# Antibody design against a STAS/SEC14 domain-containing protein

The target is a STAS/SEC14 domain-containing protein from Zetaproteobacteria: MHQNRSINRSGAISYRLLINQEDDVLRVKLSGQWAYRDSKAFWAMVVRKSQARGLNKVLVMFQLVDSISIQQACELARSASIAFRDQNIRLAVADCNKRSFPNISFWQMAADGSNSSQLFEQMNDAEQWLENN

The starting antibody Fv, numbered sequentially along each chain, is: VH: EVQLQESGPSLVKPSQTLSLTCSVTGDSVTNNYWSWIRKFPGNKLEYMGYIGYGGKTYYHPSLKSRISITRDTSKNQYYLQLNSVTTEDTATYYCASGGLRVWGAGTTVTVSS VL: DIVLTQSPATLSVTPGDSVSLSCRASQSVFFALHWYQQKSHESPRLLIKYADIRLSGIPSRFSGSGSGTDFTLSINSVETEDFGMYFCQQQLILPFTFGGGTKLEIK

Here is the predicted structure of the unmutated complex.
Amino acid sequence: MHQNRSINRSGAISYRLLINQEDDVLRVKLSGQWAYRDSKAFWAMVVRKSQARGLNKVLVMFQLVDSISIQQACELARSASIAFRDQNIRLAVADCNKRSFPNISFWQMAADGSNSSQLFEQMNDAEQWLENN
Amino acid sequence: EVQLQESGPSLVKPSQTLSLTCSVTGDSVTNNYWSWIRKFPGNKLEYMGYIGYGGKTYYHPSLKSRISITRDTSKNQYYLQLNSVTTEDTATYYCASGGLRVWGAGTTVTVSS
Amino acid sequence: DIVLTQSPATLSVTPGDSVSLSCRASQSVFFALHWYQQKSHESPRLLIKYADIRLSGIPSRFSGSGSGTDFTLSINSVETEDFGMYFCQQQLILPFTFGGGTKLEIK
């Protein structure tokens, strides 16, 4: 289990990143506050970790204390579309506390009728989607 | 590859219900968001709504009292039902995948006496 | 509802010309703007998503730019198969909305 924490100057944890592999799925959990300045860097890291392990299924789980902004949600979805284009990787994103994303509609753009990505409000739905074709 | 095909009547009388079927191949109807869009005479496009994962629906506010979008997983189809139609509902109706990447061929529905 | 205004309504060009089609949103849609082509008696075809991401199979002569409220679809060296209608669409806020379209026609 891999964990990455930002040092905060007020004593509050800014974010936690946990990465593990379970069976054939790379699992990435974010909690605390969104700390990536550039969502492109976040997705590049996820793609690299998946490729290094030879995995073609990724589950990213969000449990942020505060909702990201509409602009951040849009950029996160857009940058995921770029990062996973032409990769043979299925991406499920789960808003596990139903409050990390301000509006699920942003991710419908990334989920573009394809089998490449989808946003879910519940973990069980995300896991089932990854196991289906 | 995902393919979508609309079917249903081409003529509906005012005050009746318009019912359309979208047949989905190349994907499961449970694995995506599925939309209905219509194009009026004069090239105006209107997003009507969707049915998504878990059967969750969204409807355009102007249609909310008259519209229903449902699905049948055993037939791999989803449906549009629009009640109490008027001549203003005359349009070409399309089904489309979640990001509106894949569209059906469209079916023209005329509402006329 | 977010209103998308496309201009010009019609572009008459000769094959080989380069053109730009404008789409303006009534409020910021950030990058959540997509471009479609629709030829006569065909369904819409998605060309560009998220303002500037060209889909696989779309010729490189098509490109998109912009963010926020002002967006442009550019076609470098128009080919005869490019004539038809072009629509922009926002997918930031439900209900999703479309522009009124630009007709690209042969001069």

All structures and binding effects described here are computed predictions, not measurements.

## Light Y50->R and light L92->F

Light Y50 lies against target A77, R78, S81, M109 and A110, while light L92 touches target I70, S105 and F106. Changing both is expected to reduce affinity sharply.

No reliable binding arrangement emerges. Arginine may be repelled by target R78, or phenylalanine may crowd the leucine's site.

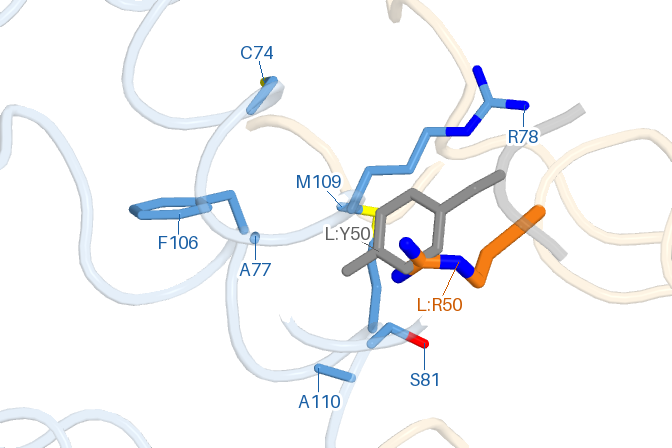
Light Y50->R near target R78, M109 and A110, with the old side chain gray, the new one orange and target residues blue. Throughout, dashed lines are the polar contacts of just the one model drawn; the text follows the consensus of the predictions, so the two can differ.

## Heavy G54->D and light F31->K

Heavy G54 has no lasting target contact, and light F31 rests on target R78. Predicted binding is improved, making this design the incumbent.

Both new residues sit near like charges, heavy D54 by target E121 and light K31 against target R78, so the gain is hard to explain. A new hydrogen bond from heavy Y53 to the backbone of target E121 may contribute.

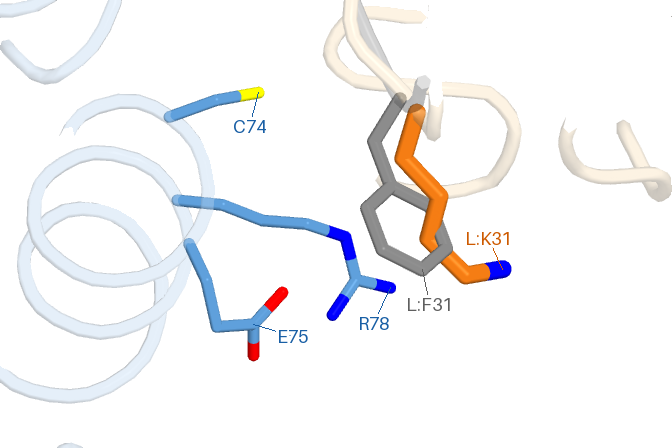
Light F31->K beside target C74, E75 and R78.

## Heavy R101->Y and light D52->Y

Heavy R101 contacts target D112, and light D52 forms a salt bridge with target R78. With tyrosines at both positions, predicted binding is greatly reduced.

The complex cannot be modelled with confidence. Each change removes a charge opposite to its target partner's, a plausible cost in either place.

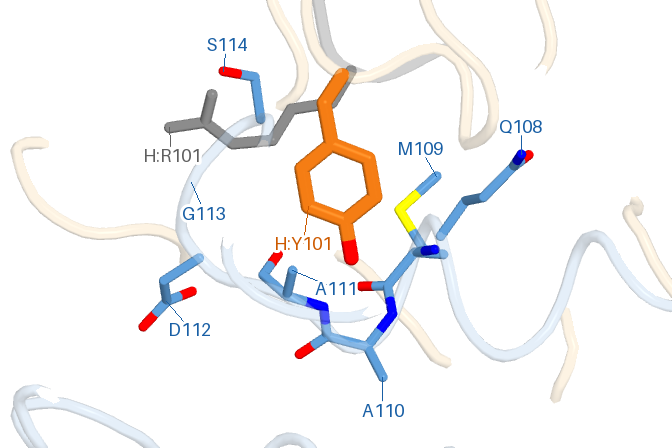
Heavy R101->Y, overlaid on the incumbent's pose, near target A111, D112 and S114.

## Light F30->H and light Y50->T

Light F30 covers target I70 and Q71. Light Y50 now touches target A77, R78 and M109 and hydrogen-bonds to the backbone of target F106. This pair is expected to reduce affinity.

Light H30 keeps only target I70. Light T50 hydrogen-bonds to target R78 and touches A110, but misses A77, F106 and M109. The smaller side chains probably cover this helical surface less well.

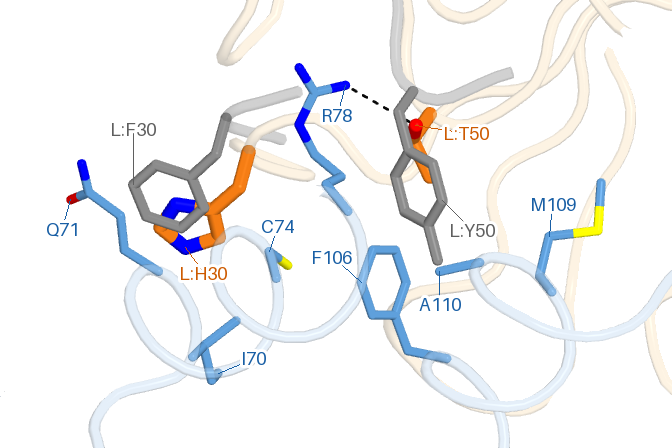
Light Y50->T and F30->H with target I70, Q71, R78 and M109.

## Heavy Y53->F and light Y50->T

The same light Y50 change now accompanies one at heavy Y53, which touches target F120 and D125 and bonds to the backbone of E121. Predicted binding falls steeply.

Heavy F53 retains only target F120, and light T50 only target R78. Light H34 and L46 also lose target M109. Both threonine designs weaken the hold on that methionine, suggesting a shared cause, though neither isolates it.

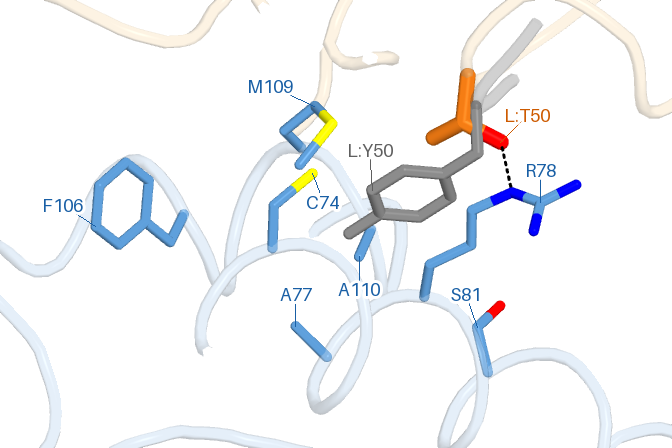
Light Y50->T facing target A77, R78, F106 and M109.

## Light Y50->M and light R54->Y

Light Y50 spans target R78 and M109, and the backbone of light R54 hydrogen-bonds to target R85. Replacing both leaves predicted binding essentially unchanged, and the incumbent stays.

Light M50 touches only target R78, and light Y54 merely grazes target R85. The contacts do not explain this tolerance. Perhaps a long, nonpolar side chain can stand in for the ring.

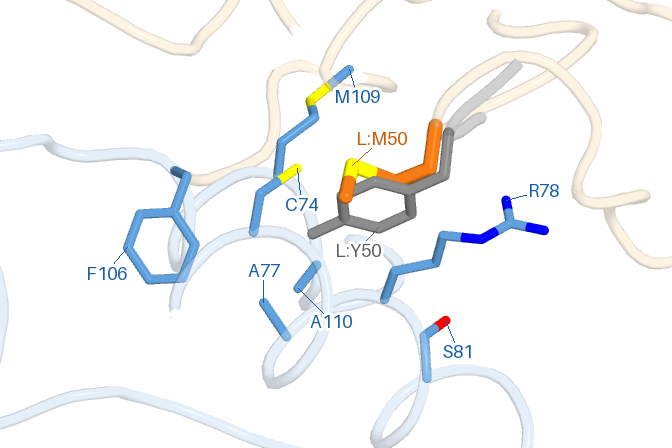
Light Y50->M alongside target A77, R78 and M109.

## Heavy N32->L and heavy G98->T

Heavy N32 hydrogen-bonds to target Q118, while heavy G98 only brushes target Q108. Affinity is expected to stay about the same, so neither change is kept.

Heavy L32 settles against target Q118 and W129, and heavy T98 against target Q108. However, heavy N31 loses target W129 and heavy Y53 loses its bond to target E121. Added packing may simply offset lost hydrogen bonds.

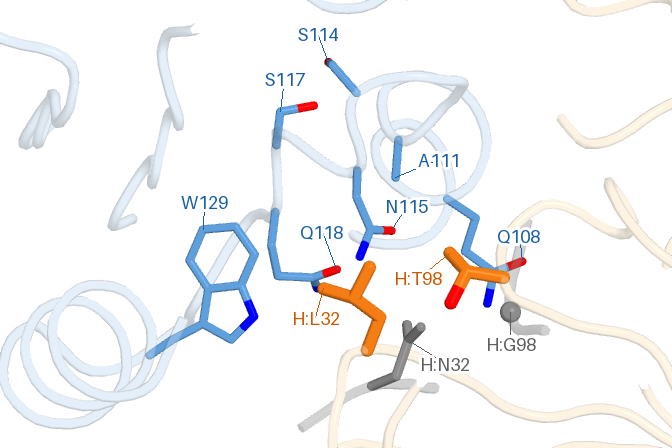
Heavy N32->L and G98->T near target Q108, Q118 and W129.

## Light Y50->Q and light L92->Y

Light Y50 holds its place between target R78 and M109. Light L92 touches target I70 and F106, and its backbone bonds to target N103. The two changes bring a large reduction in predicted binding.

No dependable pose is found. Glutamine may be too polar for position 50, and this is another failure with an aromatic ring at 92. Either could be responsible.

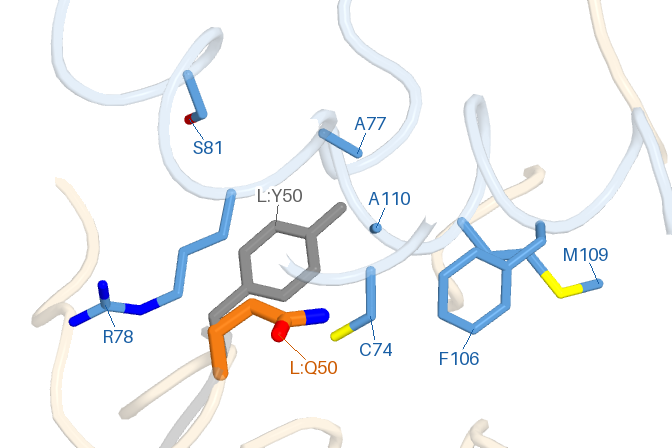
Light Y50->Q among target A77, R78, F106 and M109.

## Heavy D27->E and heavy Y53->N

Heavy D27 hardly reaches target N115, whereas heavy Y53 meets target F120, E121 and D125. Predicted binding is about unchanged, and the incumbent remains.

The longer heavy E27 now rests on target N115, and heavy N53 keeps target F120. Light L92, L94 and F96 gain contacts around target S105 and Q108, while light K49 loses backbone bonds along target M109 to A111. The ring at heavy 53 appears dispensable.

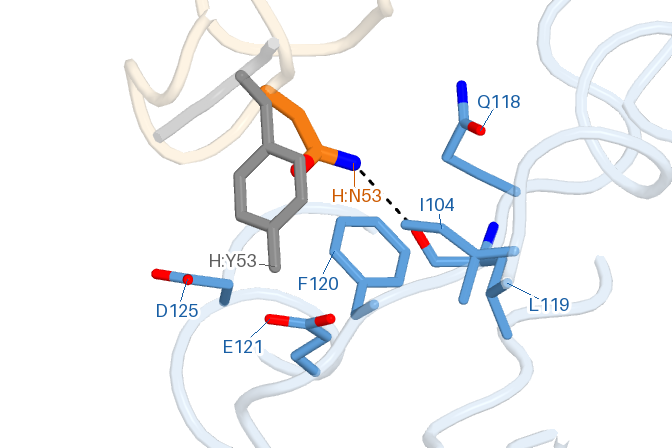
Heavy Y53->N beside target F120, E121 and D125.

## Heavy G98->A and light K31->R

Heavy G98 skims target Q108, and light K31 lies against target R78. These modest substitutions are expected to reduce affinity greatly.

There is no trustworthy pose to inspect. Since the larger threonine was tolerated at heavy 98, suspicion leans toward placing arginine against target R78, but that change is not tested alone.

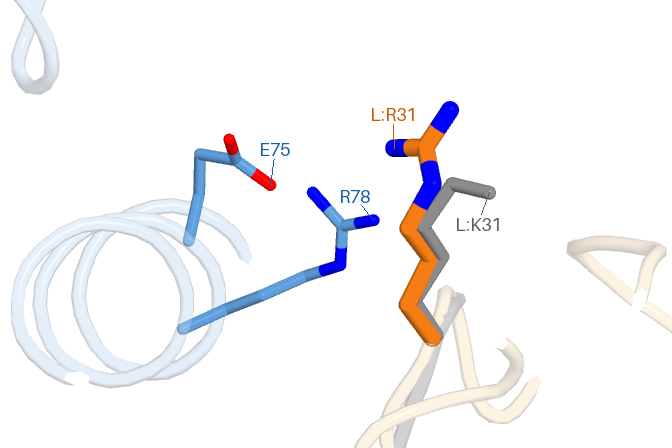
Light K31->R, overlaid on the incumbent's pose, near target E75 and R78.

## Heavy G99->P and heavy R101->G

Heavy G99 lightly touches target Q108 and M109, and heavy R101 leans on target D112. Predicted binding is much reduced.

The antibody adopts a different pose. Heavy P99 meets target N103, S105, F106 and M109, while heavy G101 has no stable contact. Proline restricts the backbone and lacks an amide hydrogen, so it may reshape the loop just as the arginine's support is removed.

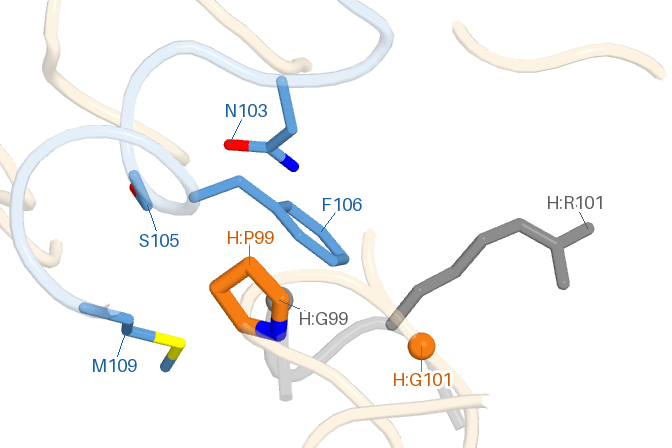
Heavy G99->P and R101->G near target N103, S105, F106 and M109, with the old binder overlaid on the new pose.

## Light D52->Q and light L92->V

Light D52 pairs with target R78, and light L92 reaches target I70 and F106. Together, these changes are expected to reduce affinity severely.

The pose is again uncertain. Neutral glutamine cannot form the salt bridge, and valine has less reach than leucine, so both are plausible causes.

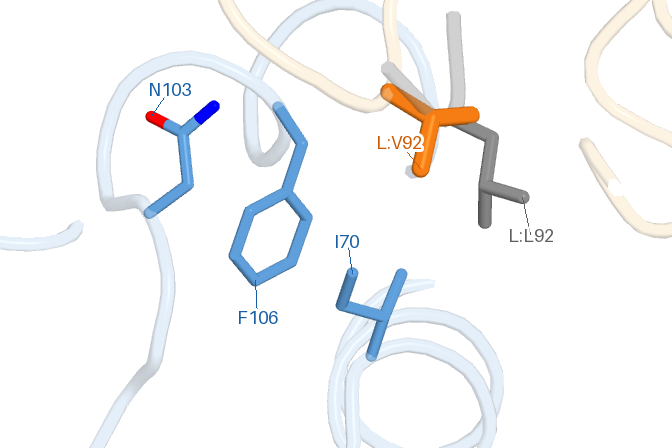
Light L92->V near target I70, N103 and F106.

## Light F30->Y and light L94->W

Light F30 sits on target I70 and Q71, while light L94 has no persistent partner. This design is expected to enhance affinity and becomes the incumbent.

Light Y30 preserves the ring's contacts, and light W94 has no steady contact either. Light Y50 gains target A110 as light L92 loses target F106. A subtle repositioning may help, but the contacts offer no clear explanation.

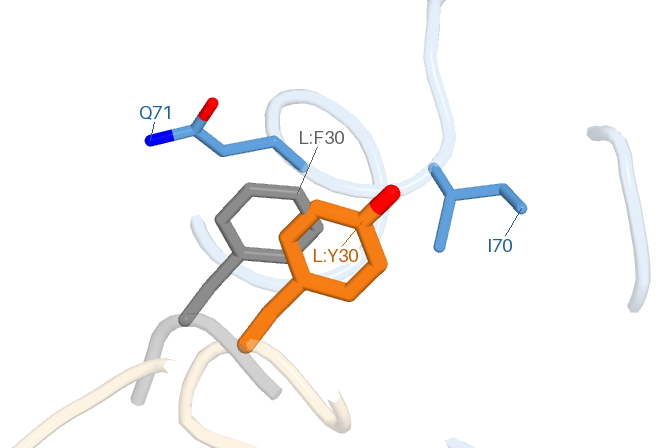
Light F30->Y against target I70 and Q71.

## Heavy Y53->S and light F96->P

Heavy Y53 contacts target F120, E121 and D125, and light F96 touches target S105. With both rings replaced, predicted binding is improved, and both changes carry forward.

Heavy S53 only grazes the target, and light P96 makes no lasting contact. New hydrogen bonds appear elsewhere: heavy N31 to target R90, heavy Y33 to the backbone of target L119, and heavy Y47 to target Q108. Although light Y50 loses its bond to target F106, removing bulk may let the heavy chain sit closer.

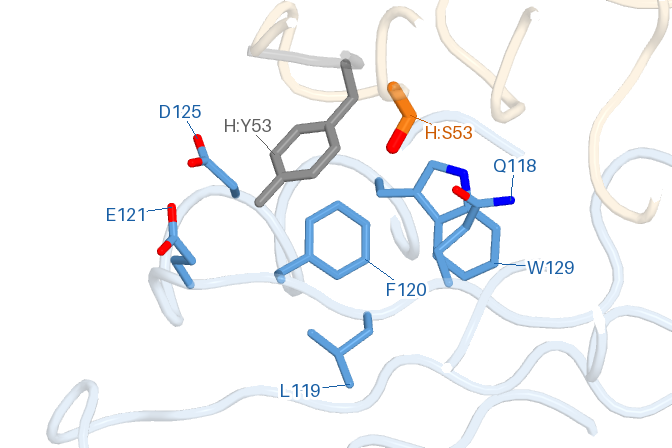
Heavy Y53->S near target Q118, F120 and W129.

## Heavy G99->L and light Y30->D

Heavy G99 now forms a backbone-to-backbone hydrogen bond with target Q108, and light Y30 covers target I70, Q71 and C74. Changing them causes a large drop in predicted binding.

Heavy L99 touches target Q108, M109 and A111 but lacks that bond. Light D30 keeps only target C74, and heavy N31 loses target R90. Crowding at heavy 99 and uncovering target I70 probably both cost something.

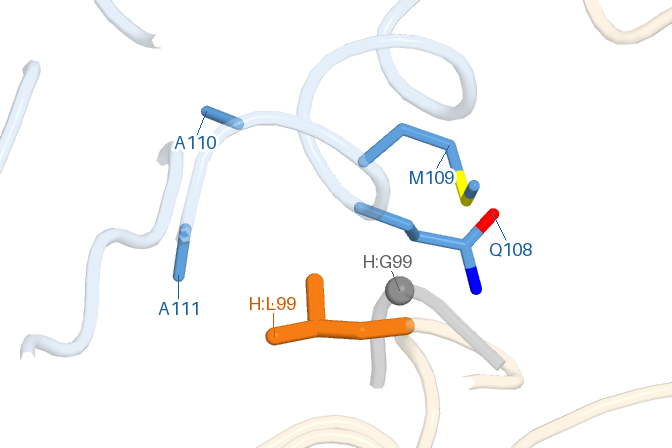
Heavy G99->L beside target Q108, M109 and A111.

## What this target wants from a binder

The best design carries heavy Y53->S and G54->D with light F30->Y, F31->K, L94->W and F96->P. Its predicted binding is greatly improved over the start, and its interface is modelled confidently.

Its sequence is: VH: EVQLQESGPSLVKPSQTLSLTCSVTGDSVTNNYWSWIRKFPGNKLEYMGYIGSDGKTYYHPSLKSRISITRDTSKNQYYLQLNSVTTEDTATYYCASGGLRVWGAGTTVTVSS VL: DIVLTQSPATLSVTPGDSVSLSCRASQSVYKALHWYQQKSHESPRLLIKYADIRLSGIPSRFSGSGSGTDFTLSINSVETEDFGMYFCQQQLIWPPTFGGGTKLEIK

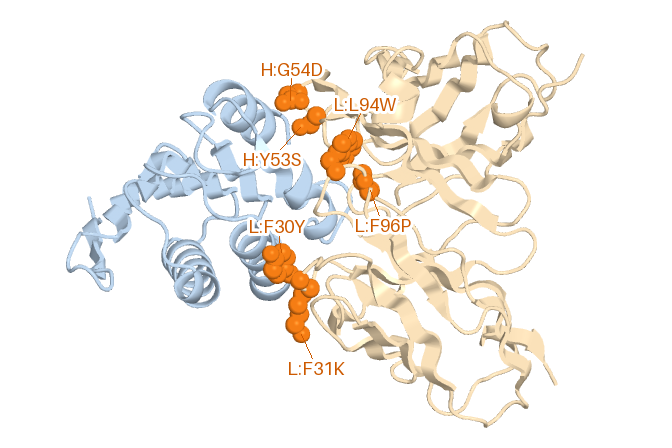
The final complex, with the target pale blue, the binder pale orange and side chains that differ from the start as orange spheres.

Every change was tested in a pair, so preferences at single positions remain inferences.

On the light chain, the predictions favor broad packing over the target's helices. That means an aromatic ring at 30 over target I70, leucine at 92 beside it, and tyrosine at 50 between target R78 and M109, although methionine appears tolerated there. Light H34, L46, K49 and Q91 complete the enclosure of target M109. They also favor keeping two salt bridges, light D52 with target R78 and heavy R101 with target D112.

Around target Q108, the predictions favor hydrogen-bonding partners: heavy S35, heavy Y47, light Q91 and the backbone of heavy G99. Heavy N31 and Y33 extend the network to target R90 and L119, apparently helped by smaller residues at heavy 53 and light 96.

The predictions disfavor removing either salt bridge, replacing heavy G99 or light L92, and putting arginine, glutamine or threonine at light 50. Histidine or aspartate at light 30 and arginine at light 31 also appear only in designs with reduced predicted binding.